Biochemist: The target is a glyoxalase/bleomycin resistance/extradiol dioxygenase family protein from Methanococcoides: MIKNTWVNLPVKSLNDSVEFFEKLGFKFNKQFDATNMLLNDNTMVTLVEEPQFKEFAQKEVADTKTTAEAVLVLQIESKDAVNELVDKAISLGAKETRDPHEHGPMFGRSFEDLDGHVWEVFFMNEDEMSKNDEC

The starting nanobody, numbered sequentially along its chain, is: QVQLVESGGGLVQPGGSLRLSCAASGFTINNYWMYWVRQAPGKGPEWLSHMEPGSNTGKYTDSVKGRFTISRDNAKNTLYLQMNSLKPDDTAVYYCVALSIRSIFLYYWGQGTQVTVSS

Backbone model:
């Protein structure tokens, strides 16, 4: 069906954004295009400078100070990983505009990256829950 | 206009059974983390059981495992909790909770249904 997914994300400075996400621990495909951020084996974010993005989309780039086009939501493996990622993002200039959210087994945090794109990162704690025994 | 409406609570003797229902409108429950949560007087909420989006498998805390069964009827957009071998310690208000896969800040609670297990 769908084999691979690329999401194009407009940025003001490619070099600043690549540095930001590399320091957060994201991997990039360095063979062909240093702008493809690997989220997992089949999902990537392509960082695209705003003039080129405008040409691709045939629309103006949204003003992220007052509007949002998308929210990127990442489920990751632990509460510590959520905190490490978001704390590092803030130290590198991202903004945390909402409090950490804990709702039962779900722990999550949100930040706006250097270009104001909204990221949500969460962990679902299932360690204390298990299936009923099956026959 | 999202709504979760629990029903099926009541007074039951120890060892008895109840089936709780949670009718959802305004969203598709199969696309949400669906939970049963209970809160006894003077205690914090206890997240008892859930089904993951798209999954038919229920998971449970140790306190209810083997006694409670969560299930989902996607055609009726309704979540159920079958509660067997009820104990006085199961006395609480039971809530149906939906957690969105779209955002960590988007969740819905029902108004709750009272379950009282009394000798």
């Amino acid at each position: 069906m769908i084999k691979n997914t690329w999401v194009n994300l407009p940025v003001k400075s490619l070099n600043d954004s690549v540095e930001f996400f590399e320091k957060l621990g994201f991997k990039f495909n360095k063979q062909f295009d240093a702008t493809n951020m690997l989220l997992n084996d089949n999902t990537m974010v392509t960082l695209v400078e705003e003039p080129q993005f405008k040409e691709f989309a045939q629309k103006e780039v949204a003003d992220t100070k007052t509007t949002a086009e998308a929210v990127l939501v990442l489920q990751i493996e632990s509460k510590d990983a959520v905190n490490e990622l978001v704390d590092k993002a803030i130290s590198l200039g991202a903004k945390e505009t909402r409090d950490p959210h804990e709702h039962g087994p779900m722990f999550g945090r949100s930040f706006e990256d250097l270009d104001g794109h909204v990221w949500e990162v969460f962990f679902m704690n299932e360690d204390e829950m298990s299936k009923n025994d099956e026959c | 206009q999202v709504q979760l409406v629990e029903s099926g609570g009541g007074l039951v003797q120890p060892g008895g059974s109840l089936r709780l229902s949670c009718a959802a409108s305004g969203f598709t429950i199969n696309n949400y983390w669906m939970y049963w949560v209970r809160q006894a007087p003077g205690k914090g909420p206890e997240w008892l059981s859930h089904m993951e989006p798209g999954s038919n498998t229920g998971k449970y805390t140790d306190s209810v495992k083997g006694r409670f069964t969560i299930s989902r009827d996607n055609a009726k957009n309704t979540l159920y909790l079958q509660m067997n071998s009820l104990k006085p310690d199961d006395t609480a208000v039971y809530y149906c909770v939906a957690l969105s896969i779209r955002s960590i800040f988007l969740y819905y609670w029902g108004q709750g249904t009272q379950v009282t297990v009394s000798s």

How does it sit?

Structural biologist: Its CDR3 lies against the target's strands around His101, Glu120 and Phe122. CDR1 meets target Met124, while CDR2 and the neighboring framework follow the target's Glu126 to Asn132 loop. All structures and binding effects here are computed, and none has been tested experimentally.

Biochemist: With that as our baseline, what about R102Y+I104H in CDR3?

Structural biologist: Binder Arg102 grazes target Val73 and Glu120. Binder Ile104 packs against target Met106, Gly108, Arg109 and Phe122, its backbone hydrogen-bonding to His101 and Glu120. The mutant ranks far worse, with no reliable pose. Histidine may be too polar for that site.

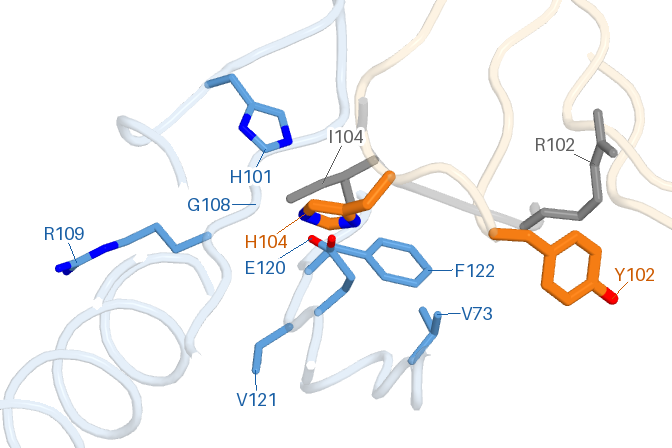
R102Y+I104H near target His101, Glu120 and Phe122, with old side chains gray, new ones orange and target residues blue. Each close-up shows one of several predicted models, with close polar atoms joined by dashes; the discussion ignores those that don't recur across predictions.

Biochemist: And E52G+R102Y?

Structural biologist: Binder Glu52, in CDR2, sits near the like-charged target Glu126, and binder Arg102 is peripheral. This scores below the baseline and cannot be placed confidently. Removing a repulsion should help, so the contacts don't explain it.

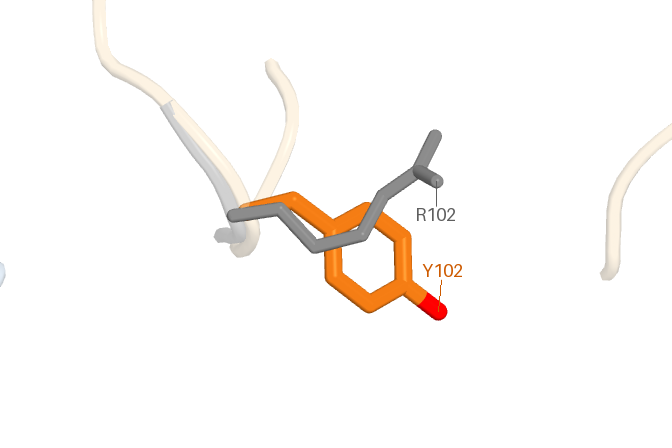
R102Y, with no target residue close enough to draw.

Biochemist: What does I104L+F105P do?

Structural biologist: Beside the closely packed Ile104, binder Phe105 rests on target Arg98, His101 and Glu120. The pair is predicted to weaken binding greatly. No dependable pose emerges; proline removes the aromatic ring and may distort the loop, so leucine can't be judged separately.

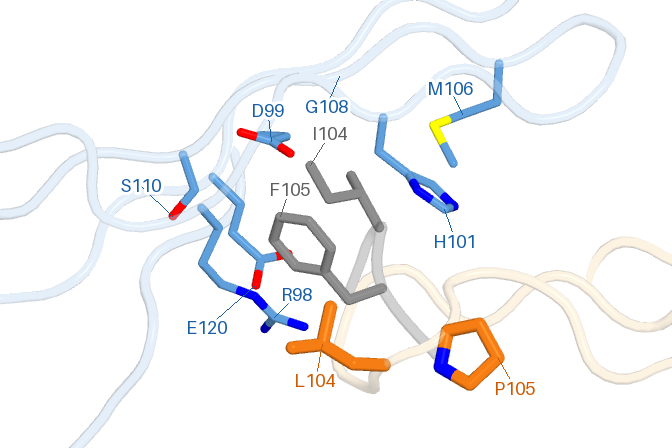
I104L+F105P laid onto the earlier pose, near target Arg98, His101 and Met106.

Biochemist: How about W33V+I104N?

Structural biologist: Binder Trp33, in CDR1, packs on target Met124, and binder Ile104 on Met106 and Phe122. By the model, this mutant is far less likely to bind. Its placement is uncertain, plausibly because both replacements give up hydrophobic surface.

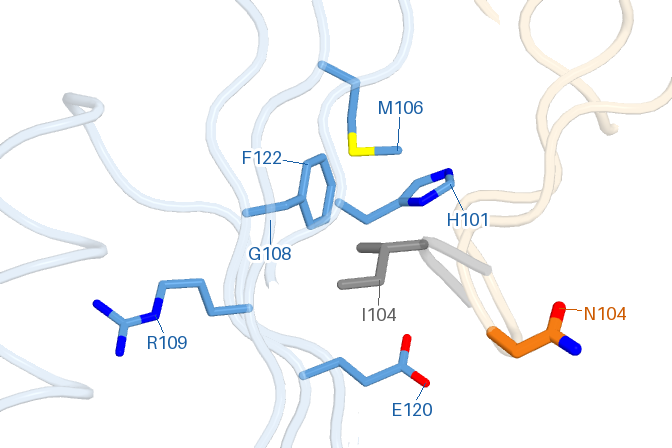
I104N laid onto the earlier pose, near target Met106 and Phe122.

Biochemist: And W33T+F105D?

Structural biologist: These replace the binder's rings against target Met124 and His101. The result ranks much worse, without a trustworthy pose. Besides the lost packing, aspartate could be repelled by target Glu120.

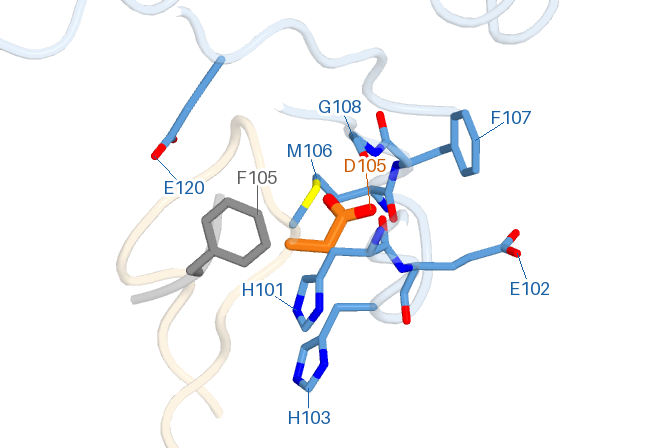
F105D laid onto the earlier pose, near target His101 and Glu120.

Biochemist: Take longer side chains there, W33M+F105E.

Structural biologist: The same two aromatic contacts are at stake, and the mutant scores far below the baseline. The pose is again unresolved; length apparently doesn't substitute for flat rings.

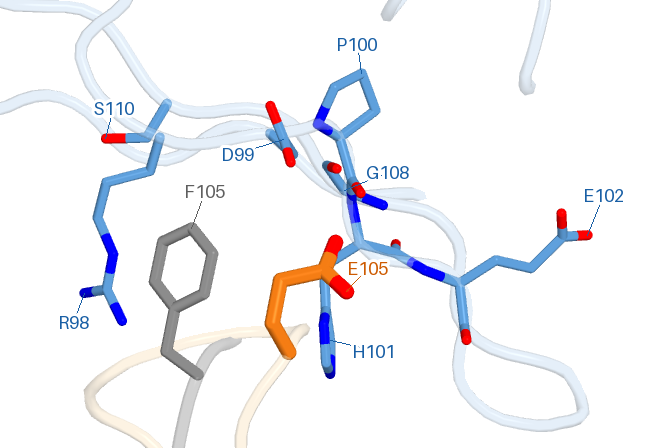
F105E laid onto the earlier pose, near target Arg98 and His101.

Biochemist: What happens with Y35K+G58R?

Structural biologist: Binder Tyr35, in CDR1, packs on target Pro105, Met124 and Met129; binder Gly58, in CDR2, brushes target Ser130 to Asn132. The pair is predicted to be very harmful and yields no convincing pose. A charge probably suits that nonpolar patch poorly.

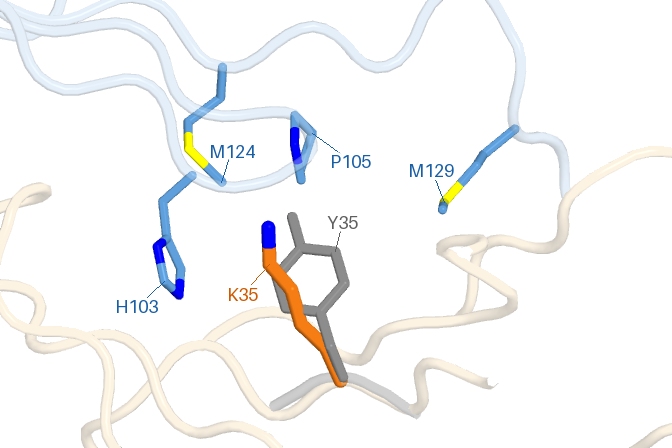
Y35K laid onto the earlier pose, near target Pro105, Met124 and Met129.

Biochemist: And Y35W+F105Y?

Structural biologist: Binder Tyr35 covers that patch, and binder Phe105 lies on target Arg98, His101 and Glu120. This mutant ranks better and becomes the baseline. Trp35 keeps target Pro105 and Met129, while binder Leu99 picks up Met124. Tyr105 retains the old packing and adds hydrogen bonds to target Ser110 and the Asp99 backbone. Those bonds may explain the gain, though tryptophan could contribute.

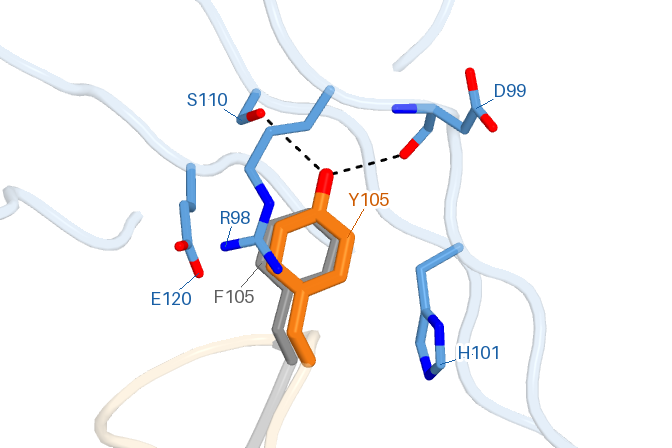
F105Y with target Arg98, Asp99, His101, Ser110 and Glu120.

Biochemist: What about E52R+I101G?

Structural biologist: Binder Glu52 faces target Glu126, and binder Ile101, in CDR3, just reaches target Val73. The pair is predicted to strengthen binding, and both are carried forward. Arg52 forms a salt bridge with target Glu126, as binder Lys59 loses its own. Gly101 makes little contact, but binder Trp33 now reaches target Gln75 and Phe122. Turning repulsion into attraction is a likely reason, though not isolated from the glycine.

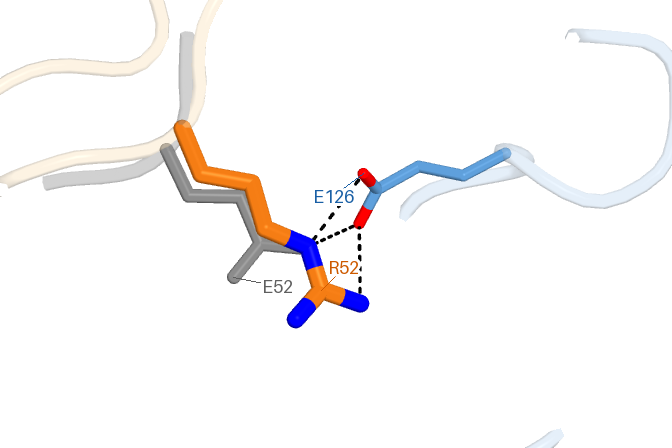
E52R with target Glu126.

Biochemist: How does L99N+Y105E fare?

Structural biologist: Binder Leu99, in CDR3, packs on target Pro105, Met106 and Met124, and binder Tyr105 bonds to Asp99 and Ser110. The mutant scores far lower, with no credible pose. It probably sacrifices both nonpolar packing and the tyrosine's bonds.

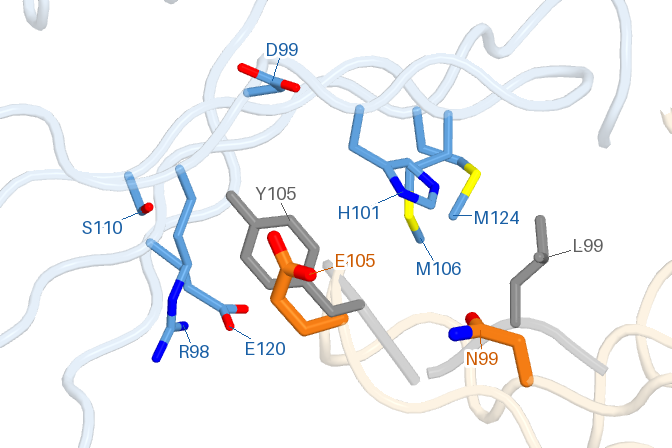
L99N+Y105E near target Arg98, Met106, Glu120 and Met124.

Biochemist: And R102Q+L106E?

Structural biologist: Binder Arg102 skims target Val73 and Glu120, while binder Leu106, also in CDR3, has no lasting contact. This scores above the baseline and takes its place. Gln102 remains marginal and Glu106 makes no stable contact, so the interface doesn't explain the gain.

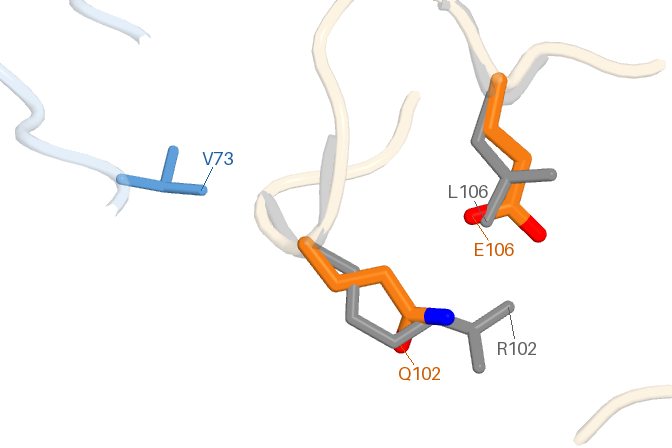
R102Q+L106E with target Val73.

Biochemist: What of T57A+Y107H?

Structural biologist: Binder Thr57, in CDR2, touches target Lys131; binder Tyr107, in CDR3, packs on target His101 and His103. The pair is predicted to be harmless but no real help, so the baseline stays. Ala57 loses its contact, His107 keeps only target His103, and binder Trp47 loses that histidine. These contacts seem dispensable.

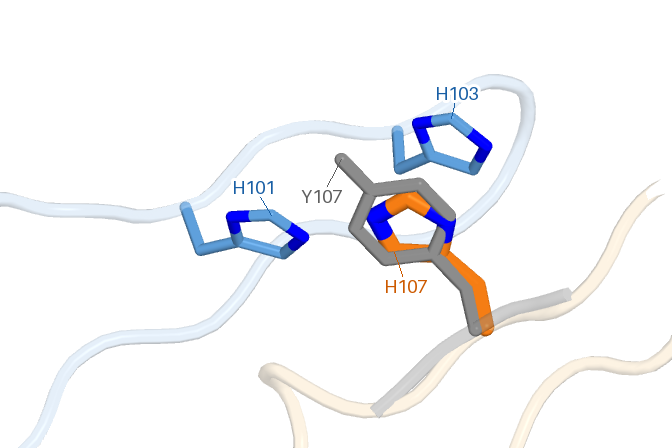
Y107H with target His101 and His103.

Biochemist: And S103G+Y105S?

Structural biologist: Binder Ser103, in CDR3, now only grazes target Glu120, while binder Tyr105 is both packed and hydrogen-bonded. The mutant ranks far worse. Gly103 gains a backbone bond to target Arg98, but Ser105 keeps only His101. Binder Ile104 loses its bond to target His101 and its packing on Met106 and Gly108, suggesting that the ring helps seat its neighbor.

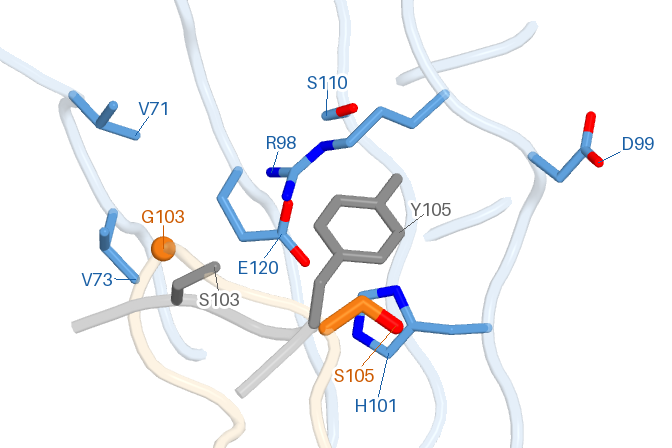
S103G+Y105S with target Arg98, Asp99, His101, Ser110 and Glu120.

Biochemist: What does G101P+E106L do?

Structural biologist: Binder Gly101 lightly touches target Val73 and Phe122, and binder Glu106 has no steady partner. The mutant is less likely to bind, by the model. Pro101 only brushes target Val73, and Leu106 stays uninvolved. Contacts say little here; proline may constrain the loop, or the glutamate may help indirectly.

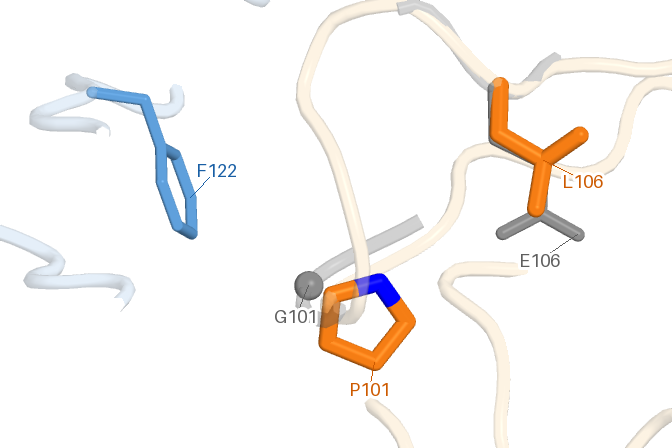
G101P+E106L with target Phe122.

Biochemist: How about R52G+Y105F?

Structural biologist: Binder Arg52 pairs with target Glu126, and binder Tyr105 bonds to Asp99 and Ser110. This scores below the baseline. Gly52 loses contact, and Phe105 packs without those bonds. The polar interactions appear useful, though their shares can't be separated.

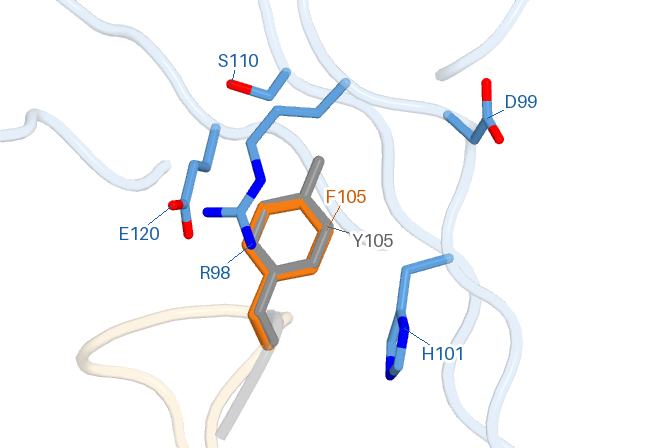
Y105F with target Arg98, Asp99, His101, Ser110 and Glu120.

Biochemist: And R52H+S103Y?

Structural biologist: Binder Arg52 holds that salt bridge, and binder Ser103 sits at the edge of target Glu120. The pair is predicted to weaken binding sharply. His52 hardly reaches target Glu126, Tyr103 packs on Val71, and binder Ile104 loses packing on target His101. Bulk may shift CDR3, compounding the lost bridge.

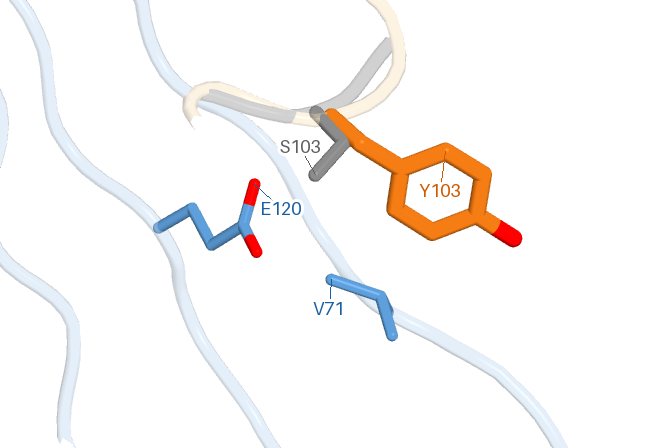
S103Y with target Val71 and Glu120.

Biochemist: What about W35R+Y105H?

Structural biologist: Binder Trp35 covers target Pro105 and Met129, and binder Tyr105 lies against Arg98, His101 and Glu120. The mutant ranks much worse, with no well-defined pose. Arginine likely suits the nonpolar patch no better than lysine, and histidine may be too short for tyrosine's bonds.

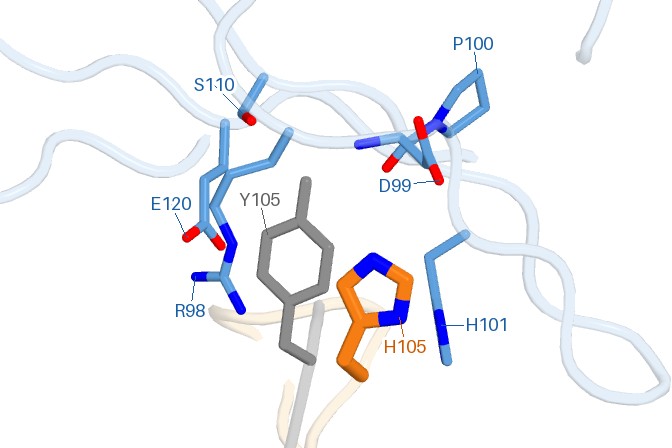
Y105H laid onto the earlier pose, near target Asp99, His101 and Ser110.

Biochemist: Which design is best overall?

Structural biologist: The one carrying Y35W+E52R+I101G+R102Q+F105Y+L106E, which ranks far better than the start and has a confidently predicted interface: QVQLVESGGGLVQPGGSLRLSCAASGFTINNYWMWWVRQAPGKGPEWLSHMRPGSNTGKYTDSVKGRFTISRDNAKNTLYLQMNSLKPDDTAVYYCVALSGQSIYEYYWGQGTQVTVSS

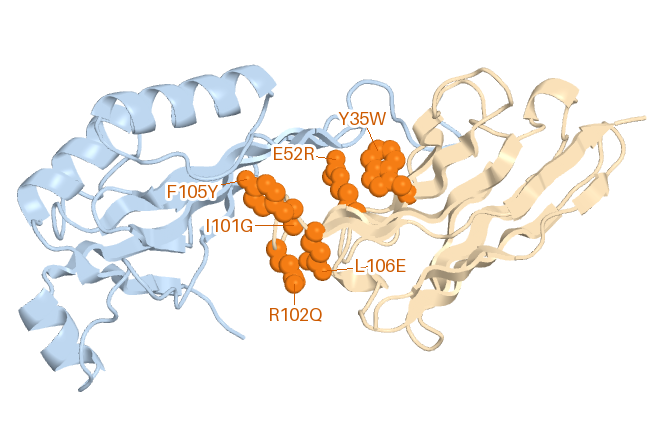
The final complex, target pale blue and binder pale orange, with side chains that differ from the start as orange spheres.

Biochemist: So what does this target want from a binder?

Structural biologist: Replacements came in pairs, so single-position preferences are inferences. The predictions favor a CDR3 anchor: Ile104 against target Met106 and Phe122, and Tyr105 packing on target His101 while bonding to Asp99 and Ser110. They favor binder Trp33, Trp35 and Leu99 over the nonpolar patch of target Pro105, Met124 and Met129, and binder Arg52 opposite target Glu126. The unaltered framework also grips target His103 and Ser130 to Asn132.

Binder Gly101, Gln102 and Glu106 accompany gains without clear contact explanations, and binder positions 57 and 107 seem tolerant. On the binder, the predictions argue against charge at 35, polar side chains at 99 or 104, losing the large rings at 33 or 105, proline at 101 and bulk at 103.